# Mutations in a nanobody against a Prunus RNA ligase/cyclic nucleotide phosphodiesterase family protein

The target was an RNA ligase/cyclic nucleotide phosphodiesterase family protein from Prunus.

Target sequence: MENSVQDTLEELLESKDERQTYSLWAIPTDDVSCRIKKLMEGLRAEFGGPKIEPHITLTGSIRMSPDDVLNKFEALEDPIQGYVPKVEAVITRRSYYQCVCILFQQPYFKKMYEILDYCCRHFDMFSHDLPHLALLYGNLTEEKRKRAQEKVSILDESITDLSFPIASVALYKTNYQDKTLKSWEKIAQKILRPR

Starting nanobody, numbered sequentially: QVQLQESGGGLVQAGGSLRLSCAASGSFSFIFSTGWYRQAPGKEREFVAGIYFSGNTIYADSVKGRFTISRDNDTVYLQMNSLKPEDTAVYYCAALVLLRDRGRYGDSYWGQGTQVTVSS

Predicted starting complex, target first:
């Protein structure tokens, strides 16, 4: 009986330290998020896909224990420093998670990539992915992807003039085997100071 | 429009060294990051080493102290020392590249891979 209790405690502690998958997200201000959600809803009404919280991934696929990732997140300094991304284009990709995406303008100083470099190094991660905000997840045919891209302009004709002030950074637990995103959950968030 | 070509793979005895190269060619303006990945038969592809445009480097724990990534212009090198049989895999480079056409869009590109075999 006593050995069974001790074995159970050790299993619980080991499970508690087991590595999970996380993402660090930049979250736009509420007004931008609301505008993007309306656009996303219009796209989903025609093309399907799960409901997505508007975000820019700063570091994805982080493999750490829950305690380690929280310690790293708590130690993270404001990576945005008041930088405001601006829309460059809407594109499509064959990738499920990037079926229709917003890409952001690159300033002279490559600021967006410097932010990603800092965040990825902070979490001991490497990234070769383009900074983006996904509008639609899905496995669409090429023809449907082109229609979805065109639909963005119909649903929000001024989207390419949009600036994306960042209100917070958030840590999410993710599961790439769950295409519904129902298991994805916000673990922690840091509200960034206004400039 | 952008091609990544790996080279430098081959057969080597345990304890030996190899130097892999990843050369980028085609129409592009800037390489933001280049990484090496590897895949052994029956296993998932795994990260090995990466270098950012800043010159900063990241290594997987399994290769720290044995492998060194470096960059010279548009070519990235992976110096692999103290090779072990478990380093046997197809090695792929991948890069995030800003395309020259409009200078505003980027994409990620993968090489076709180079075989590294470490005999005991």
């Amino acid at each position: 009986m006593e050995n069974s209790v001790q074995d159970t405690l050790e299993e619980l502690l080991e499970s508690k330290d087991e590595r999970q998958t996380y993402s660090l997200w930049a979250i736009p201000t509420d007004d931008v998020s609301c505008r993007i959600k309306k656009l996303m809803e219009g796209l989903r009404a025609e093309f399907g896909g799960p409901k997505i919280e508007p975000h820019i991934t700063l570091t994805g696929s982080i493999r750490m224990s829950p305690d380690d990732v929280l310690n790293k997140f708590e130690a993270l300094e404001d990576p945005i420093q008041g930088y405001v991304p601006k829309v460059e284009a809407v594109i499509t990709r064959r990738s499920y998670y990037q079926c229709v995406c917003i890409l952001f303008q690159q300033p002279y100083f490559k600021k967006m990539y410097e932010i990603l470099d800092y965040c990825c190094r902070h979490f001991d991660m490497f990234s070769h992915d383009l900074p983006h905000l996904a509008l639609l997840y899905g496995n669409l045919t090429e023809e449907k992807r082109k229609r979805a891209q065109e639909k963005v302009s119909i649903l929000d004709e001024s989207i390419t003039d949009l600036s994306f002030p960042i209100a917070s950074v958030a840590l999410y637990k993710t599961n790439y085997q769950d295409k519904t995103l129902k298991s994805w959950e916000k673990i922690a968030q840091k509200i960034l100071r206004p400039r | 429009q952008v091609q990544l070509q790996e080279s430098g793979g081959g057969l080597v005895q345990a304890g030996g060294s190899l130097r892999l190269s990843c050369a980028a060619s085609g129409s592009f303006s800037f390489i933001f990051s280049t990484g090496w990945y590897r895949q052994a038969p029956g296993k998932e592809r795994e990260f090995v080493a990466g270098i950012y445009f800043s010159g900063n480097t990241i290594y997987a724990d399994s290769v720290k102290g044995r492998f060194t990534i470096s960059r010279d212009n548009d070519t990235v090198y992976l110096q692999m020392n103290s090779l072990k049989p478990e380093d046997t895999a197809v090695y792929y480079c991948a890069a995030l590249v800003l395309l020259r056409d409009r200078g505003r869009y980027g994409d990620s590109y993968w090489g076709q891979g180079t075989q590294v075999t470490v005999s005991s």

All structures and changes in binding were predicted by computation, and none was measured.

## Step 1: Y105V

Y105V was modeled on the starting design, the first template, and appeared to leave binding unaffected. In the binder's CDR3, Y105 had rested against target E88 and L103, which the smaller valine only grazed. Binder R104 also lost its salt bridge to target E88, and binder F32 its contact with target K110. These contacts seemed dispensable, but removing them gained nothing, so the template was kept.

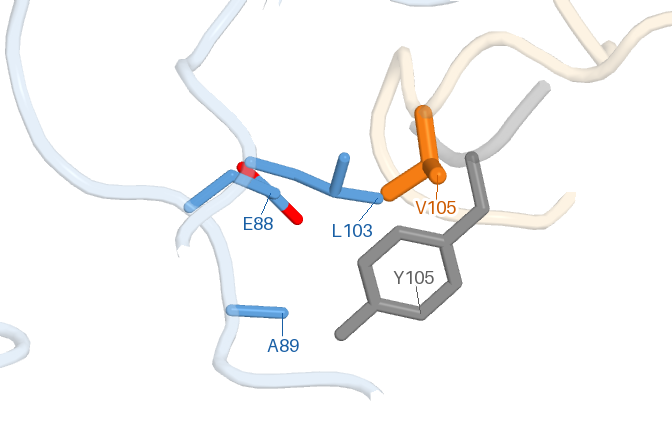
Y105V, with the old side chain in gray, the new one in orange and target E88, A89 and L103 in blue. These views use one predicted model apiece and draw its polar contacts as dashes; the text counts only contacts that most of the models share.

## Step 2: L96F/Y105R

Under L96F/Y105R, predicted affinity went down sharply. In CDR3, L96 had sat among target Y113, H128, D129 and L130, while Y105 had met target E88 and L103. The variant could not be placed reliably on the target. Phenylalanine may have been too bulky, or arginine poorly suited to the nonpolar target L103, but the effects could not be separated. Both mutations were dropped.

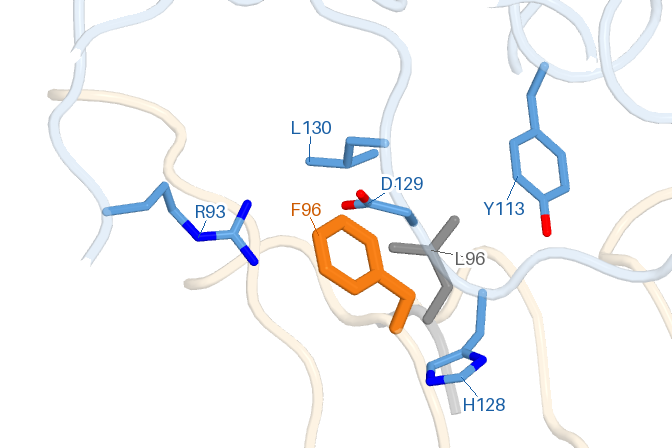
L96F with target R93, Y113, H128, D129 and L130.

## Step 3: F32L/Y52F

The F32L/Y52F variant's predicted affinity increased. In CDR1, F32 had touched target K110 and Y113, and leucine kept the Y113 contact. In CDR2, Y52 had lain against target D117, R121 and F126 and hydrogen-bonded to the backbone of target M125. Phenylalanine gave up that bond, kept the packing and added target C120.

Without its hydroxyl, the ring may have settled more snugly against the target helix, although neither mutation was tried alone. The double mutant became the template.

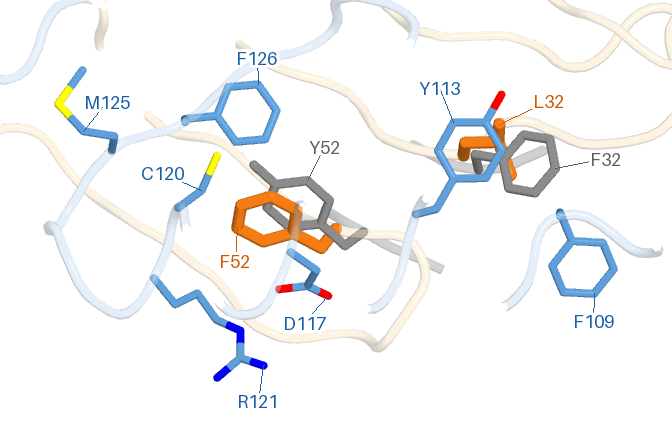
F32L/Y52F with target residues including Y113, D117, C120, R121, M125 and F126.

## Step 4: G50V

Modeled binding after G50V deteriorated greatly. G50 in CDR2 had only brushed target F126, and the valine variant had no dependable bound structure. Binder S33, F47 and F52 also bordered that target ring, so glycine probably left it room that a branched side chain would fill. Glycine was retained.

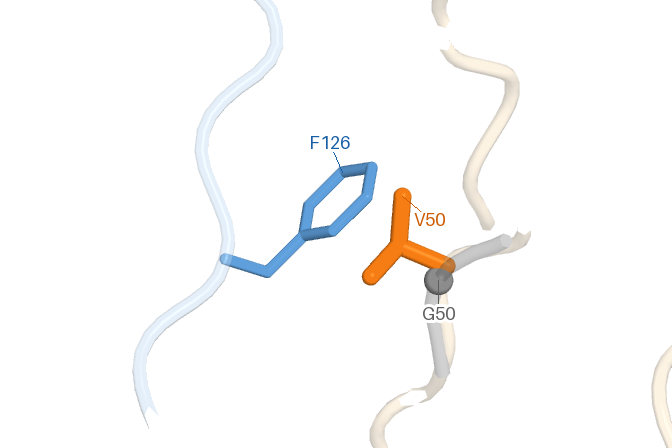
G50V laid onto the earlier design's pose, with target F126.

## Step 5: V97I

The predicted consequence of V97I was preserved binding. Neither valine nor isoleucine at this CDR3 position made a lasting contact with the target, so the extra carbon apparently had nothing to engage. The template did not change.

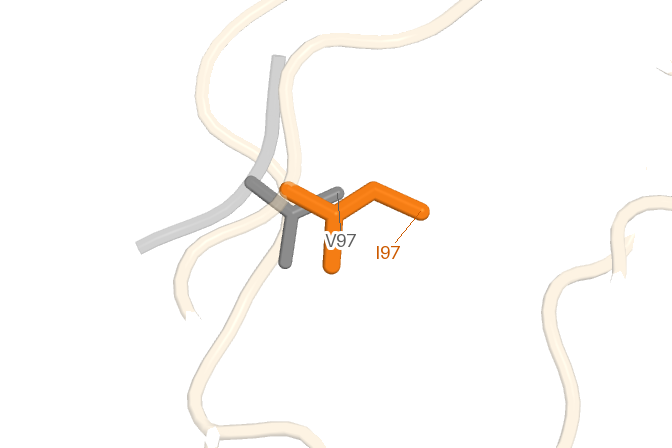
V97I, with no target residue near enough to be drawn.

## Step 6: R104S

When R104S was modeled, binding appeared unaffected. In this template, R104 in CDR3 only skimmed target E88, Q105, Q106 and P107, and the serine packed against E88. The starting design's salt bridge was already absent, which may explain why the positive charge could be spared. The mutation was not adopted.

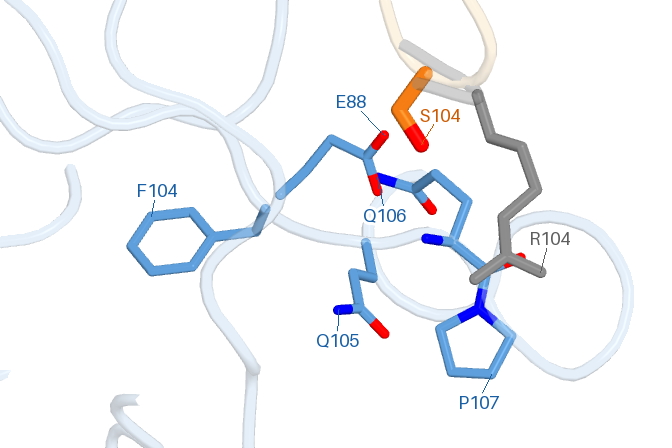
R104S with target E88, F104, Q105, Q106 and P107.

## Step 7: L96A/R104S

Under L96A/R104S, computed affinity held steady. Binder L96 had reached target Y113, H128, D129 and L130, whereas alanine kept only H128. Binder S104 made glancing contact with target E88 and Q106, as loosely engaged as the arginine had been. Since R104S alone had been neutral, the leucine's broader packing seemed to add little. The template stayed as it was.

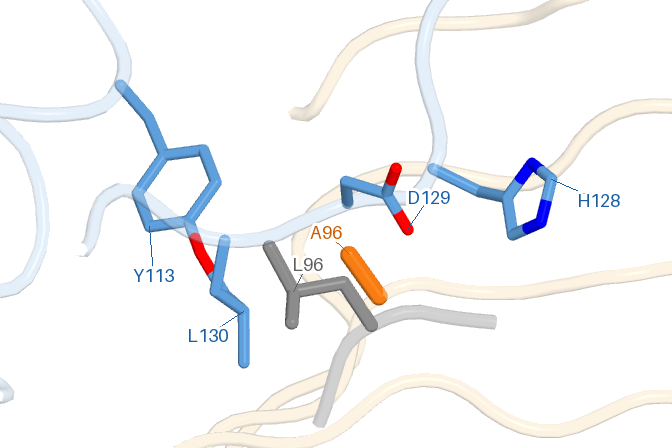
L96A with target Y113, H128, D129 and L130.

## Step 8: L96S

The L96S variant's predicted affinity was maintained. Serine kept the leucine's contact with target L130 and traded the remaining packing for a hydrogen bond to the backbone of target H128. This target loop apparently accepted a small polar neighbor about as readily as a larger nonpolar one. L96 remained in the template.

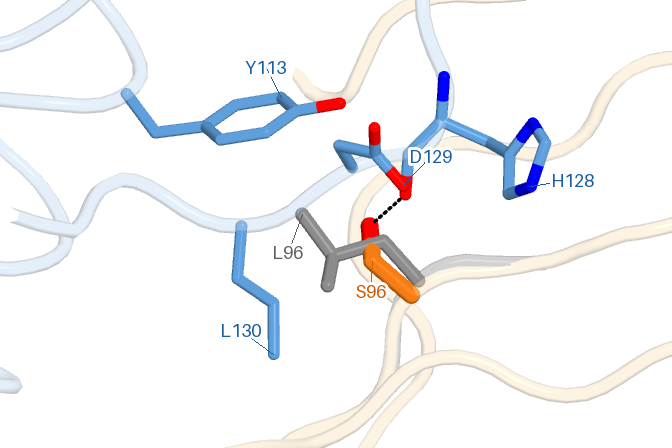
L96S with target Y113, H128, D129 and L130.

## Step 9: I58V/L96A

Modeled binding after I58V/L96A remained comparable. In CDR2, I58 had leaned on target R121 and M125, and the shorter valine reached only M125. Binder A96 lay against target H128, D129 and L130, with a hydrogen bond between its backbone and that of H128. Binder S108 also gained a hydrogen bond to target D129. Gains in CDR3 may have offset a loss in CDR2, or both may have been minor. Neither mutation was carried forward from this step.

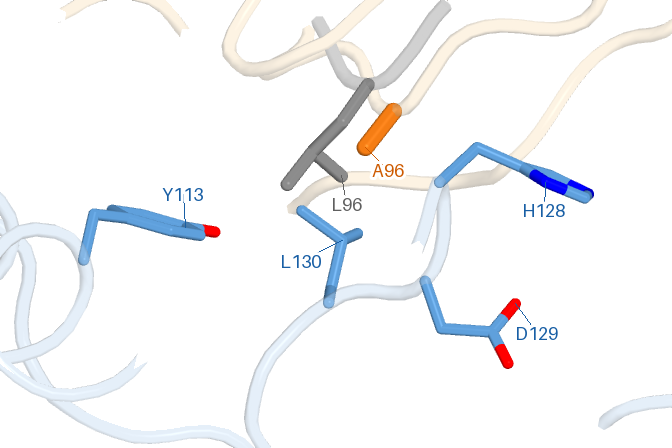
L96A, from I58V/L96A, with target Y113, H128, D129 and L130.

## Step 10: S54T

The predicted consequence of S54T was strengthened binding. At this CDR2 position, serine and threonine both hydrogen-bonded to target D117. Neighboring binder F53 gained contact with target Y113, while framework W110 lost contact with target H128.

Threonine keeps a hydroxyl suited to an aspartate and adds a methyl branch that limits its motion. It may therefore have steadied CDR2 against the target helix. S54T joined F32L/Y52F in the template.

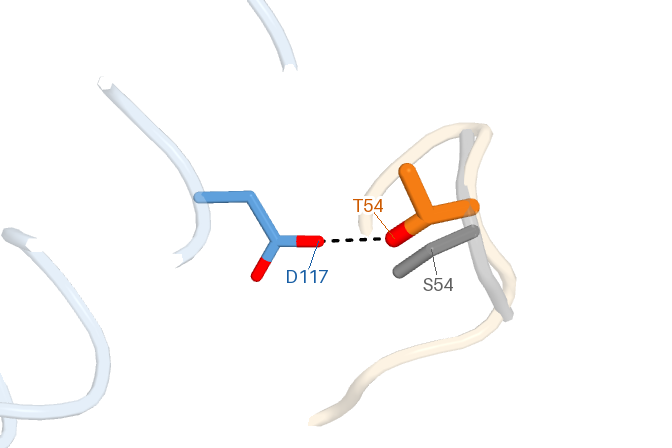
S54T with target D117.

## Step 11: L98W

L98W was modeled next and appeared to make no real difference to binding. L98 in CDR3 had scarcely reached target L130, whereas tryptophan lay against target Q106 and F109. The new contacts did not explain the lack of a gain, and leucine was kept.

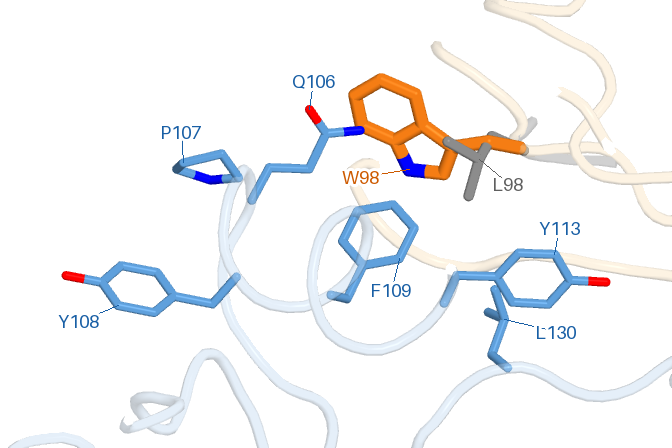
L98W with target Q106, P107, Y108, F109, Y113 and L130.

## Step 12: L96A

Under L96A alone, predicted affinity went up. In the template carrying T54, binder L96 had touched target H128, D129 and L130, and alanine touched target Y113, H128 and D129. Binder S33 gained a hydrogen bond to the backbone of target S127, and binder L98 and Y105 picked up target Q106 and E88, respectively. Binder S108 lost its hydrogen bond to the backbone of target H128.

The smaller side chain may have let the surrounding loops seat better. L96A had brought no gain in steps 7 and 9, but those variants carried a second mutation and lacked T54, and either difference could have mattered. This variant became the template.

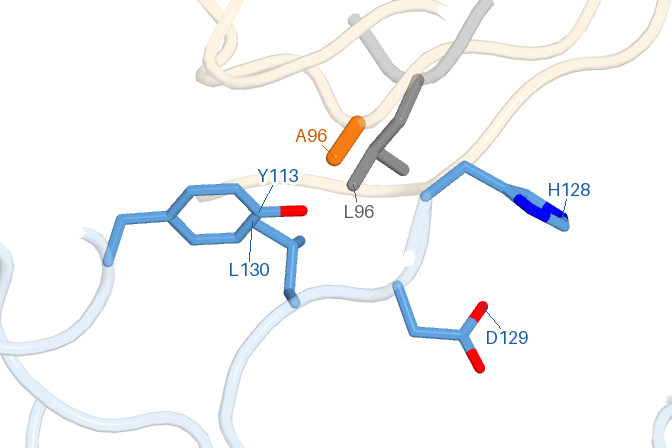
L96A alone, with target Y113, H128, D129 and L130.

## Step 13: T54P

The T54P variant's predicted affinity decreased steeply. Proline could not make the threonine's hydrogen bond to target D117 and hardly met that residue. Elsewhere in CDR2, F52, F53 and N56 lost their contacts with target C120, K110 and D117, respectively. In CDR3, A96 gained target L130, L98 gained target F109, and S108 bonded to the backbone of target H128, but these did not compensate.

Both the missing hydroxyl, which serine and threonine had supplied, and proline's constrained backbone probably unsettled CDR2. T54 was retained.

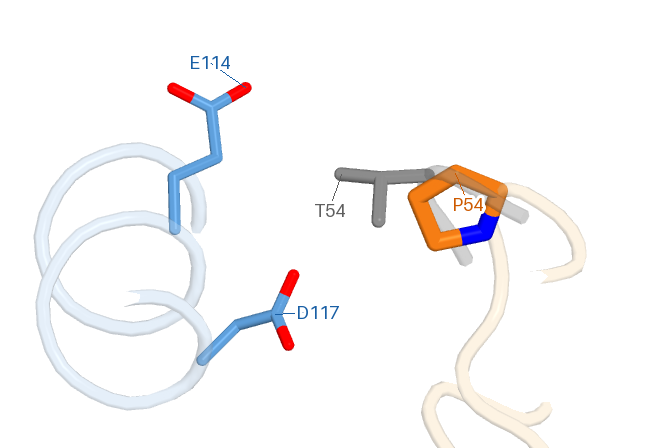
T54P with target E114 and D117.

## Step 14: V97M

Computed binding after V97M remained comparable. Valine and methionine at this CDR3 position each made only marginal contact with target L130. Together with V97I, this suggested that the side chain contributed little to the interface. The template was unchanged.

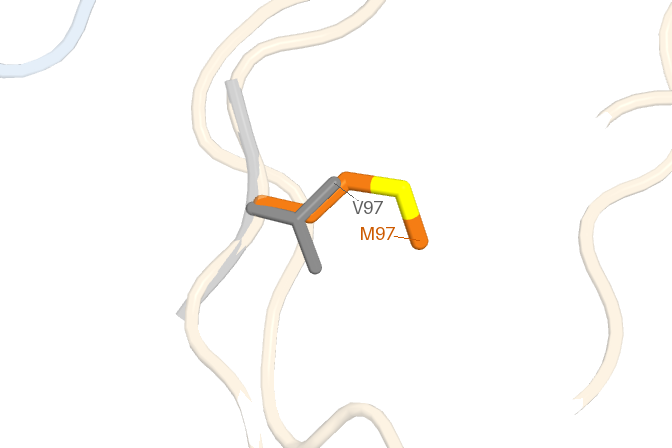
V97M, with no target residue close enough to appear.

## Step 15: G35L

The predicted consequence of G35L was greatly weakened binding. G35 in CDR1 had lain just within reach of target F126, and no trustworthy complex emerged with leucine there. As with G50V, the likely cause was a side chain taking space that the target ring needed. The mutation was discarded.

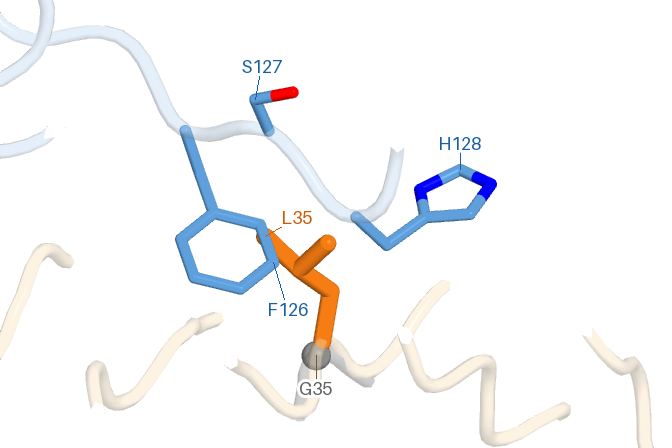
G35L laid onto the earlier design's pose, with target F126, S127 and H128.

## Step 16: G106P/S108A

G106P/S108A was modeled and appeared to impair binding. In CDR3, proline kept the glycine's backbone hydrogen bond to target R93, but alanine largely lost the serine's contact with target H128. Binder Y105 came away from target E88 and A89, and binder L98 shifted from target Q106 to F109. Binder L99 gained a backbone hydrogen bond to target Q106, and binder R102 met target E88.

CDR3 seemed to have rearranged unfavorably, though the cause could have been the stiffer backbone, the lost hydroxyl or both. The template was kept.

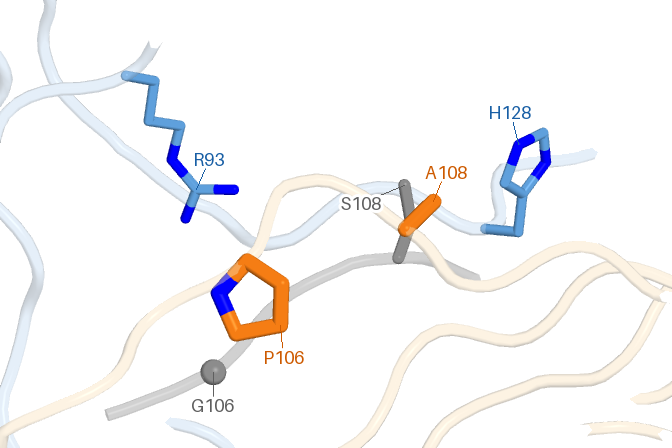
G106P/S108A with target R93 and H128, the old binder laid onto the new pose.

## The final design: F32L/Y52F/S54T/L96A

The best design was the template from step 12. It was predicted to bind far better than the starting nanobody, and its interface was modeled with confidence.

Final sequence: QVQLQESGGGLVQAGGSLRLSCAASGSFSFILSTGWYRQAPGKEREFVAGIFFTGNTIYADSVKGRFTISRDNDTVYLQMNSLKPEDTAVYYCAAAVLLRDRGRYGDSYWGQGTQVTVSS

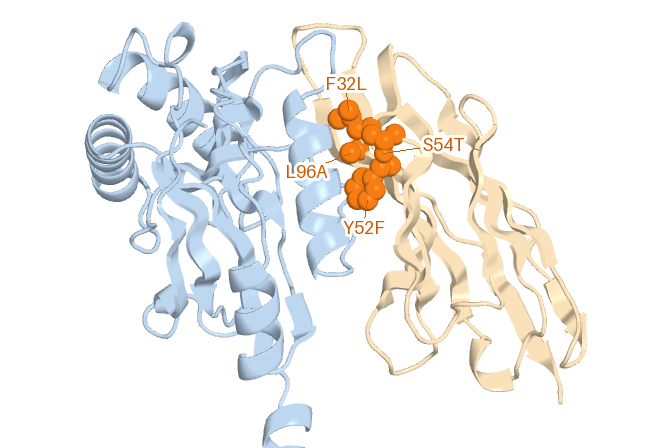
The final complex, with the target in pale blue, the binder in pale orange and the F32L/Y52F/S54T/L96A side chains as orange spheres.

## What this target wanted from a binder

Along the target surface from K110 to R121, the predictions favored nonpolar packing from binder L32, F52, F53 and I58, with L32 and F52 supported only as a pair. Target D117 took hydrogen bonds from binder T54 and N56. At position 54, threonine was favored over serine, and proline was strongly disfavored.

At the target loop from F126 to L130, the predictions favored leaving room. Binder S33, F47, F52 and I58 surrounded target F126, with glycine preferred at binder positions 35 and 50. Target H128 hydrogen-bonded to binder Y37 and lay against binder A94, A96, S108 and W110. Alanine was the favored residue at position 96 once T54 was present.

Binder D107 formed a salt bridge with target R93, but its importance was never tested. The single mutations at binder positions 97, 98, 104 and 105 changed predicted binding little. The predictions argued against larger side chains at 35 and 50, proline at 54, and the combinations L96F/Y105R and G106P/S108A.